Nanobody edits against a ROK family regulator from Clostridioides difficile

The starting design is a nanobody that the modelling cannot place with confidence on its target, a ROK family transcriptional regulator from Clostridioides difficile. All the structures and changes in binding here come from computation, not experiment.

Target sequence, possibly a single domain: MKNIVGKSQTIKKVNEDLIKNIIKNEGPITKLEISSITELSLATVNKIVEQLALKNEVKVSGLSESTGGRRAQLFEINANLEHIIALYYYRNYCIGVVANLLGEIIYQEKFNIRMDTY

Starting nanobody: QVQLVESGGGLVQAGGSLRLSCAASRRIFDFFYMAWFRQAPGKEREFVAKIRISSGILTYGDSVKGRFTISRDKGKNTVYLQMDSLKPEDTAVYYCAAREYNSGSYNGFSANYWGQGTQVTVSS

Predicted complex (target, then binder):
């Protein structure tokens, strides 16, 4: 039994996540570099990167240096599309961290929690 | 099988310049990036510079930014490290490294090939 629809949706999601992680880890990066790393066709990479750009998950960050031909668009993660909040509790302290999608800390605050013991 | 051979090291006065070369035994355009690292006695290996071969994107370590320049020569299968305004703390063995595409590992954007290194000594 071949589940063409289910397999296609699963492969598309796997390829999208793979490409997004490559852009996250190696951005700014060109579509050709992504195609070479993933061994996906350039047509497939174009389609997926365009879908990610339409969702504002990636963005064009510039042009590559000339290598004797046309300069290629560079893509990077849209770092501030979403934020991650992490909390660390230790005894009478809580440290809150807000990070962007590249893991950059954009806000950090230490909270003392013993004030309510009075 | 890939071989990387560094050259151009030596003794130089502080404030001087050197140019290191790294010749690869195959086309450098088969690599995702090539890089220079250095290791001073008693210290951990330190990232110096990286060039993404296809795109030309350059990355530098903070300690060498503005003083060192990495470049590539398509016709000679060679990358270079131009080192200007050298300081005694730049004294180290300098290693050329190369990274292939399609490493397969998530942590696999580390280098696949390393040269034997070339000594750079900067006297005060």
């Amino acid at each position: 039994m071949k589940n063409i629809v289910g397999k296609s949706q699963t492969i598309k999601k796997v390829n999208e996540d793979l490409i997004k992680n490559i852009i996250k880890n190696e951005g700014p990066i060109t579509k050709l570099e992504i195609s070479s790393i993933t061994e996906l066709s350039l047509a497939t990479v174009n389609k997926i990167v365009e879908q990610l750009a339409l969702k504002n998950e990636v963005k064009v960050s510039g042009l590559s240096e000339s290598t004797g031909g046309r300069r290629a668009q560079l893509f990077e993660i849209n770092a501030n599309l979403e934020h991650i909040i992490a909390l660390y509790y230790y005894r009478n302290y809580c440290i809150g961290v807000v990070a962007n999608l590249l893991g950059e800390i954009i806000y950090q605050e230490k909270f003392n929690i013993r004030m309510d013991t009075y | 099988q890939v071989q990387l051979v560094e050259s151009g090291g030596g003794l130089v006065q502080a404030g001087g310049s050197l140019r290191l070369s790294c010749a690869a035994s195959r086309r450098i355009f088969d690599f995702f990036y090539m890089a220079w690292f250095r290791q001073a006695p008693g210290k951990e290996r330190e990232f110096v510079a990286k060039i993404r071969i296809s795109s030309g994107i350059l990355t530098y370590g903070d300690s060498v930014k503005g003083r060192f320049t990495i470049s590539r020569d398509k016709g000679k299968n060679t990358v270079y490290l131009q080192m200007d305004s050298l300081k005694p703390e730049d004294t180290a063995v300098y290693y050329c490294a190369a990274r292939e595409y399609n490493s397969g590992s998530y942590n696999g954007f580390s280098a696949n090939y390393w040269g034997q290194g070339t000594q750079v000594t900067v006297s005060s």

Numbering runs sequentially along each chain, with no antibody scheme. Edits are always in the binder, and each mutant is compared with the parent sequence, meaning the best design up to that point.

1. I57V ranks higher than the start and becomes the parent sequence. The binder now has a defined pose, with this CDR2 valine resting against target L74. Valine stays hydrophobic while shedding a carbon, so it may fit more easily, though there are no reliable earlier contacts to compare.

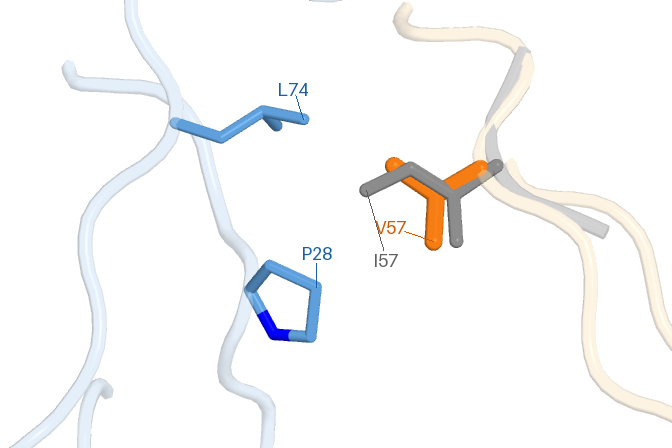
I57V beside target P28 and L74, with the old side chain gray, the new one orange and target residues blue. These views use one predicted model apiece and draw its polar contacts as dashes; the text counts only contacts that most of the models share.

2. Y106R scores above the parent sequence and is kept. The CDR3 tyrosine lies against target I22 and I37, whereas the arginine finds no consistent partner in this model. These contacts do not explain the gain.

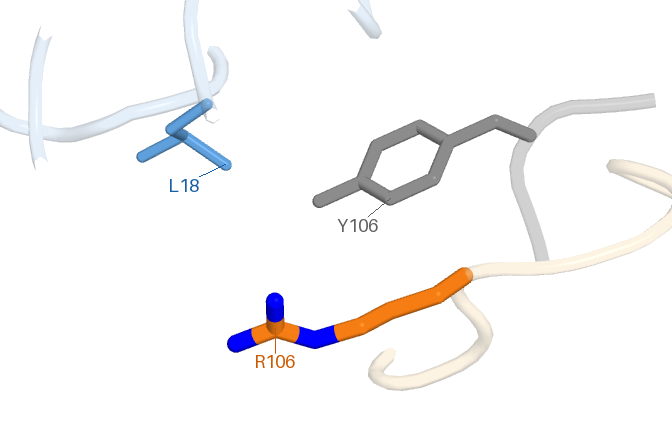
Y106R with target L18, the old binder overlaid on the new pose.

3. R52K has a strongly negative predicted effect. In CDR2, the arginine hydrogen-bonds to the backbone of target E26 and P28 and forms salt bridges with target E26 and E33. With lysine, no reliable pose emerges. The charge is unchanged, so arginine's reach and broad hydrogen-bonding tip probably matter in this background.

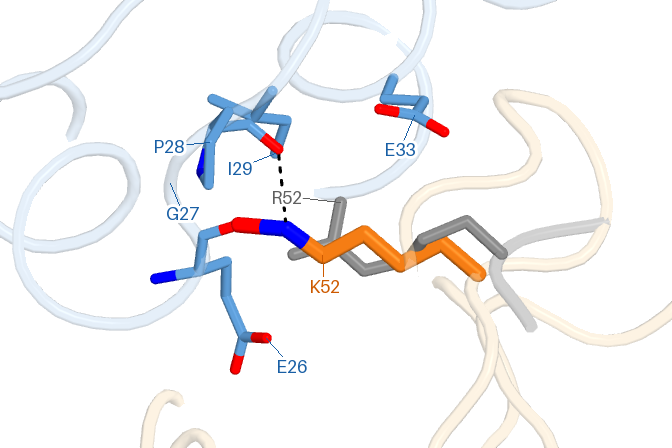
R52K among target E26, G27, P28, I29 and E33.

4. S54A+G56S ranks lower. In CDR2, position 54 only grazes target E33 before and after, while the new S56 sits more firmly against target E65 than glycine does. Binder K50 gains a salt bridge to target E26 and binder R52 meets target I29, but framework R72 loses its salt bridge to target E65. That loss may outweigh the gains.

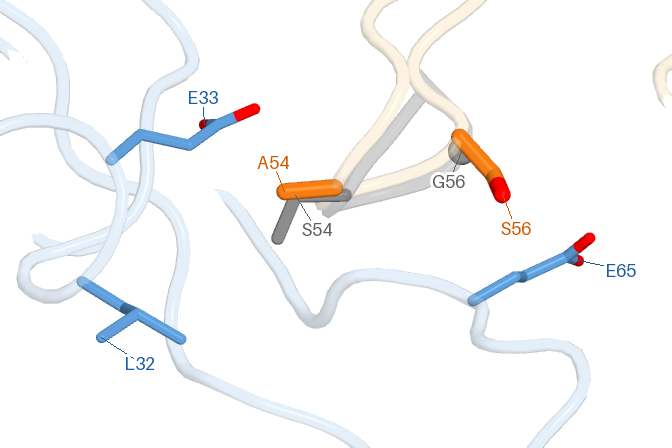
S54A+G56S with target L32, E33 and E65.

5. R52K+S54W+Y101F ranks higher, and all three edits carry forward. Where serine only brushes the target, W54 lies across helix residues L32, E33 and S36. In CDR3, F101 keeps the tyrosine's contacts with target S36 and I37 and adds target E33. Binder K52 retains the backbone hydrogen bonds without arginine's salt bridges, and binder K50 pairs with target E26. Since R52K alone does so poorly, one or both aromatic edits probably compensate for it.

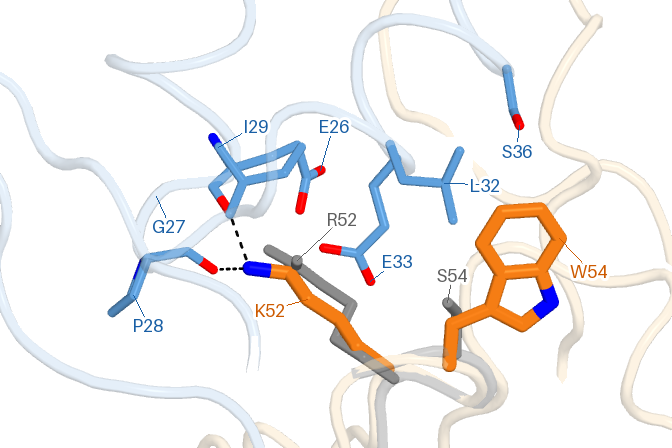
R52K+S54W with target E26, P28, L32, E33, S36 and neighbours.

6. S55L+F101L+N102G scores far below the parent sequence. Before the edits, S55 in CDR2 hydrogen-bonds to target E33 and, backbone to backbone, to target E65. In CDR3, F101 covers the helix and N102 hydrogen-bonds to target E39. The mutant gives up both polar side chains and the ring, and has no dependable pose. No single edit can be blamed from this result.

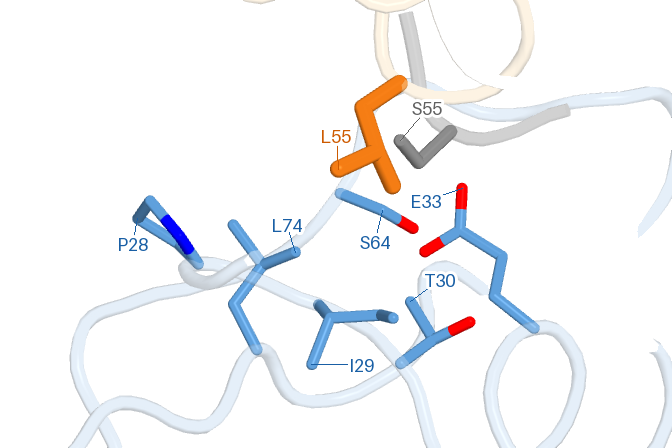
S55L near target P28, I29, T30, E33, S64 and L74.

7. For F101Y+N102D, the predicted effect is strongly negative. The pose becomes uncertain, along with the helix packing and the hydrogen bond to target E39. Earlier parent sequences tolerate tyrosine at 101, so repulsion between the new aspartate and target E39 is a plausible cause, although it is not tested alone.

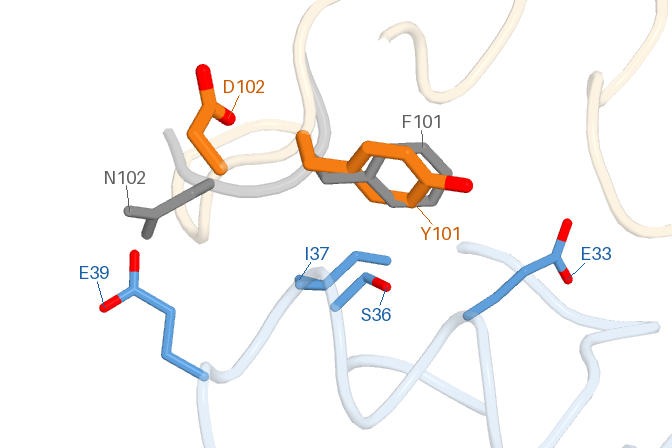
F101Y+N102D beside target E33, S36, I37 and E39.

8. W54I ranks far lower. Isoleucine still touches target E33 but loses L32 and S36, and a new backbone hydrogen bond from binder S55 to target E33 does not make up for it. This single edit suggests that hydrophobicity is not enough, and that tryptophan's broad ring helps by spanning neighbouring turns of the helix.

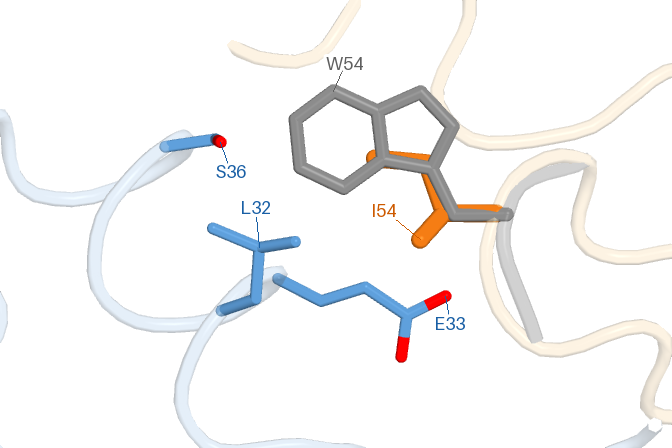
W54I with target L32, E33 and S36.

9. V57F+F101I+F109L scores far below the parent sequence. F57 meets the same target P28 and L74 as valine. I101 keeps target S36 but loses E33 and I37, and binder N102 loses its hydrogen bond to target E39. There are gains, with CDR3's L109 newly reaching target E26 and binder S55 adding a backbone hydrogen bond, but reduced coverage of the helix probably outweighs them.

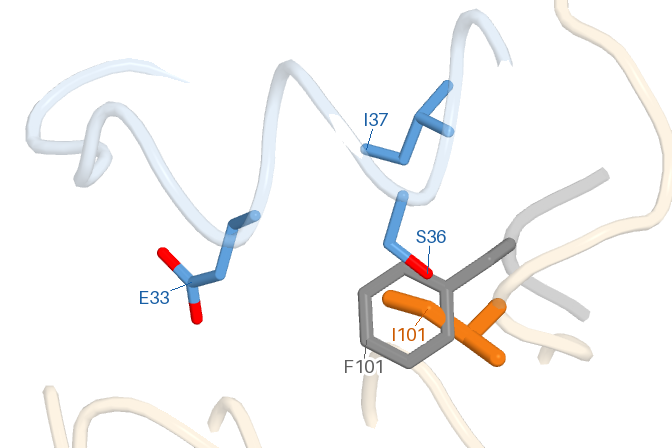
F101I beside target E33, S36 and I37.

10. F109N ranks about level, so the parent sequence stays. Neither side chain at this CDR3 position holds a contact with the target, which fits its tolerance of a swap from aromatic to polar.

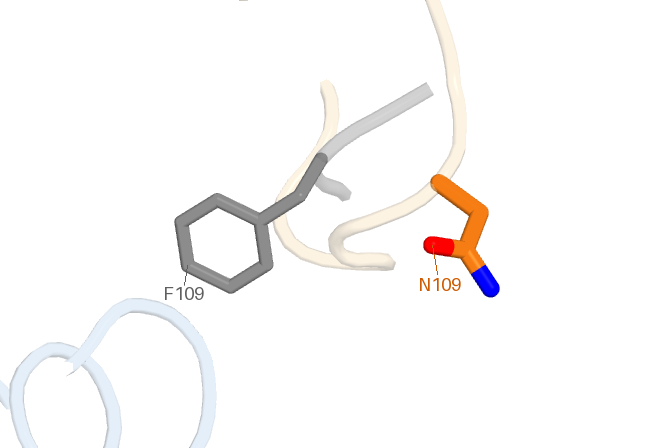
F109N, the old binder overlaid on the new pose, with no target residue near enough to draw.

11. Y33E+N112D has a positive predicted effect, and both edits are kept. In CDR1, a tyrosine that skims target E26 becomes a glutamate near that same acid, normally an unfavorable pairing. Position 112 in CDR3 has no stable contact either way. Binder K50 loses its salt bridge to target E26, while binder S55 gains a backbone hydrogen bond to target E33. That bond may help, but the contacts do not clearly explain the result or single out either edit.

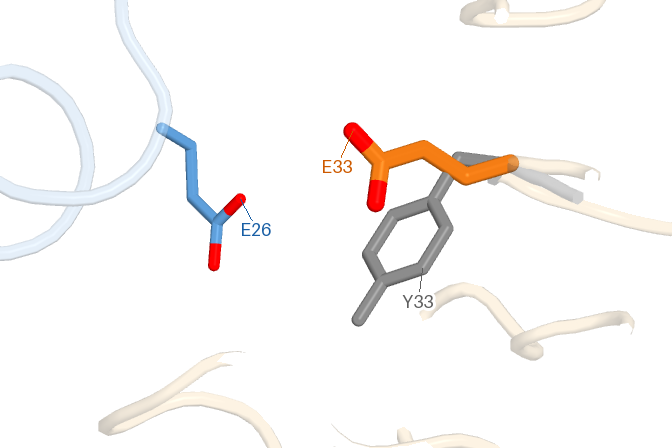
Binder edit Y33E beside target E26.

12. S55L+V57E+N107D ranks far lower, and the binder can no longer be placed reliably. The mutant removes the hydrogen-bonding hydroxyl of S55, puts a charge where V57 meets the nonpolar target P28 and L74, and adds an acid where CDR3's N107 lightly touches target N25. The first two look chemically costly, but their effects are mixed here.

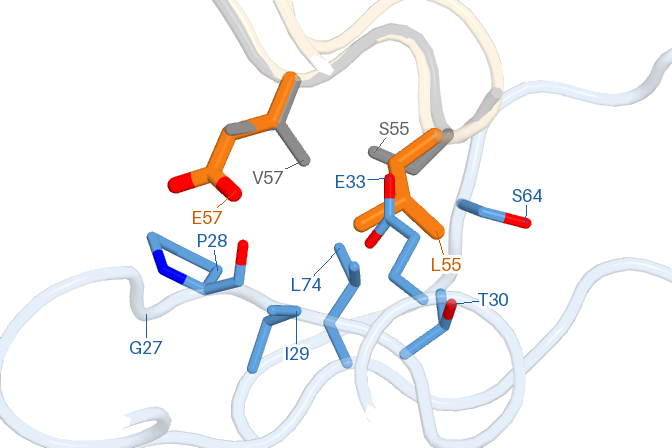
S55L+V57E overlaid on the earlier design's pose, near target P28, T30, E33, S64 and L74.

13. G104P scores about the same and is not adopted. The CDR3 glycine has no lasting target contact, and proline only brushes target E26. The loop appears to accept a stiffer backbone without benefiting from it.

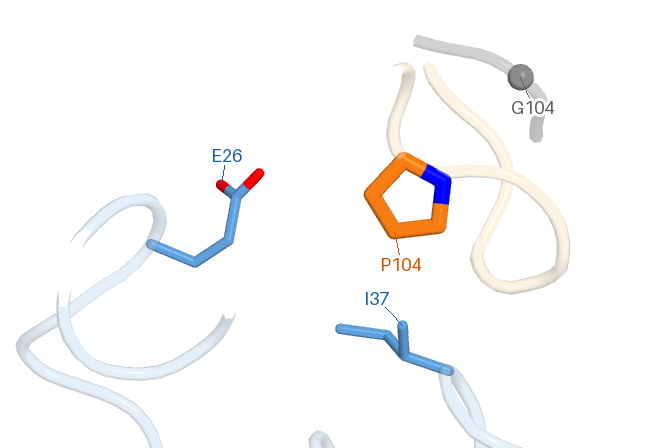
G104P with target E26 and I37, the old binder overlaid on the new pose.

14. With I53S, the predicted effect is strongly negative. Neither residue at this CDR2 position engages the target consistently, yet binder F101 loses its packing against target I37. Isoleucine may support the binding loops from within the nanobody, a job that a small polar serine would do poorly.

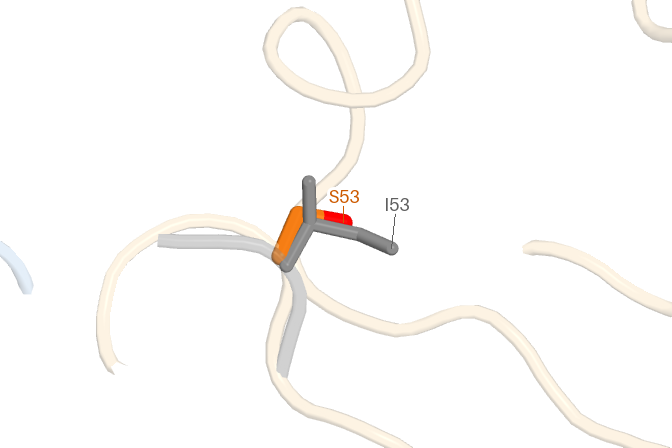
I53S, with no target residue close enough to show.

15. S55L alone scores far below the parent sequence. Serine hydrogen-bonds to target E33 through both side chain and backbone and pairs with the backbone of target E65, while leucine leaves the pose unresolved. It lacks the hydroxyl and probably crowds this close approach. The same edit could account for much of the drop in mutants 6 and 12.

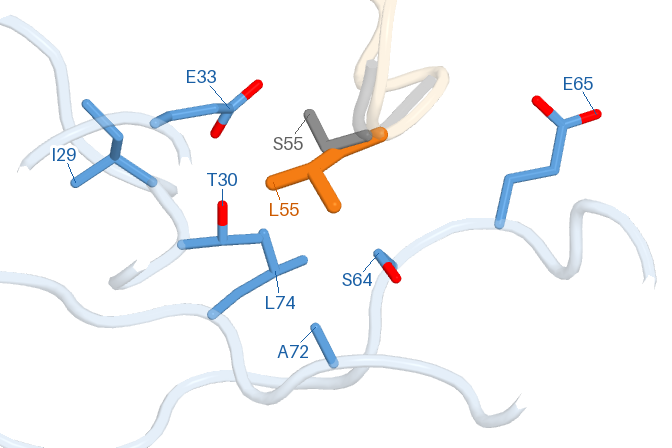
S55L overlaid on the earlier design's pose, among target I29, T30, E33, S64, E65, A72 and L74.

16. F29S+L58T+G104P has an essentially neutral predicted effect and is not kept. These positions, in CDR1, CDR2 and CDR3 respectively, have no persistent target contacts before or after. Binder K52 gains packing against target I29 without a clear benefit.

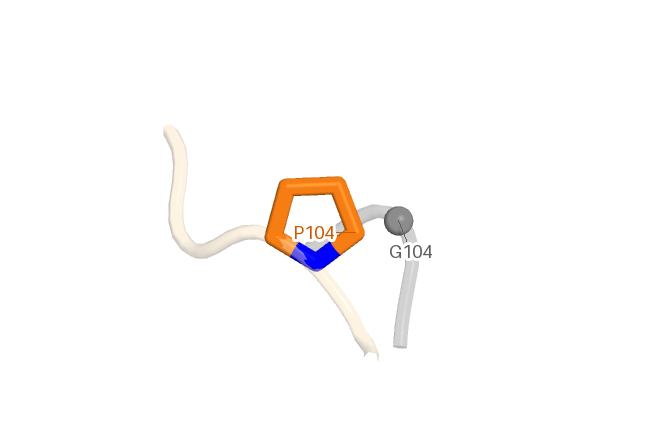
G104P, with no target residue within drawing range.

17. L58T+N102S ranks alongside the parent sequence, which stays in place. Position 58 remains out of contact. Binder N102 by now only grazes target I37 and E39, so serine has little to lose by giving them up. Binder K52 picks up packing against target E26.

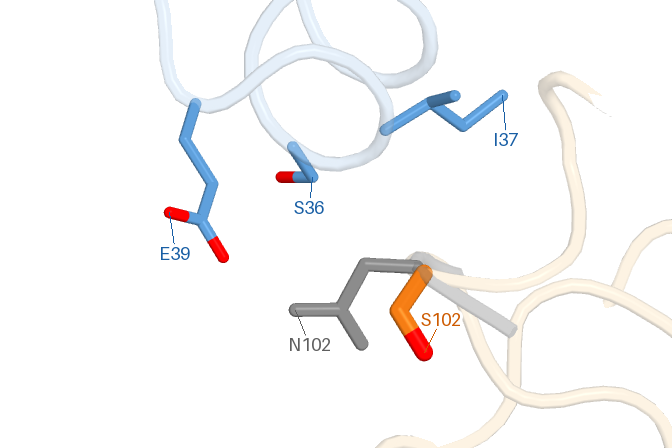
N102S near target S36, I37 and E39.

The best design overall is mutant 11, which carries Y33E+R52K+S54W+I57V+Y101F+Y106R+N112D. It ranks far higher than the start, and its predicted interface is moderately confident.

Final sequence: QVQLVESGGGLVQAGGSLRLSCAASRRIFDFFEMAWFRQAPGKEREFVAKIKIWSGVLTYGDSVKGRFTISRDKGKNTVYLQMDSLKPEDTAVYYCAAREFNSGSRNGFSADYWGQGTQVTVSS

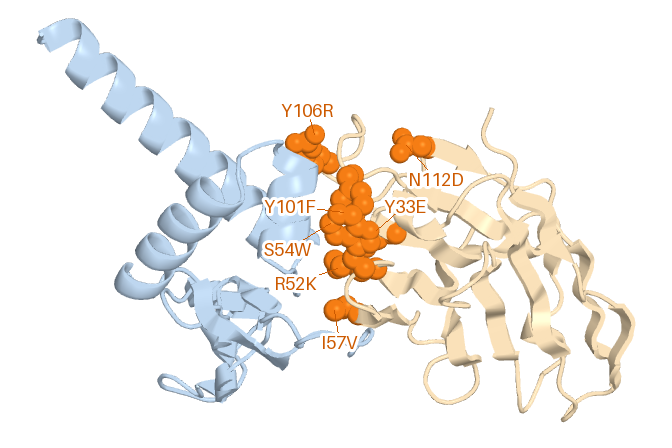
The final complex, with the target pale blue, the binder pale orange and side chains that differ from the start as orange spheres.

The predictions favor a binder that covers the target helix from L32 to I37 with aromatic side chains. Binder W54 spans target L32, E33 and S36, binder F101 covers target E33, S36 and I37, and binder F32 lies against target E26, I29, E33 and I37. In the final model, binder R106 also reaches target I37.

Around that packing, they favor a small hydrogen-bonding serine at binder position 55 and a compact hydrophobic valine at 57, against target P28 and L74. Position 52 suits a long, basic donor to the backbone of target E26 and P28, with lysine doing well only alongside W54 and F101. Binder R72 and R99 supply positive charges for target E65 and E26, respectively.

The single edits to avoid are leucine at 55, isoleucine in place of W54, and serine at 53, even though that position makes no direct contact. Aliphatic replacements for F101 and acids at 57 or 102 also look unfavorable, though that evidence comes only from combined edits. Binder positions 29, 58, 104 and 109 can accept substitutions with little change in predicted binding.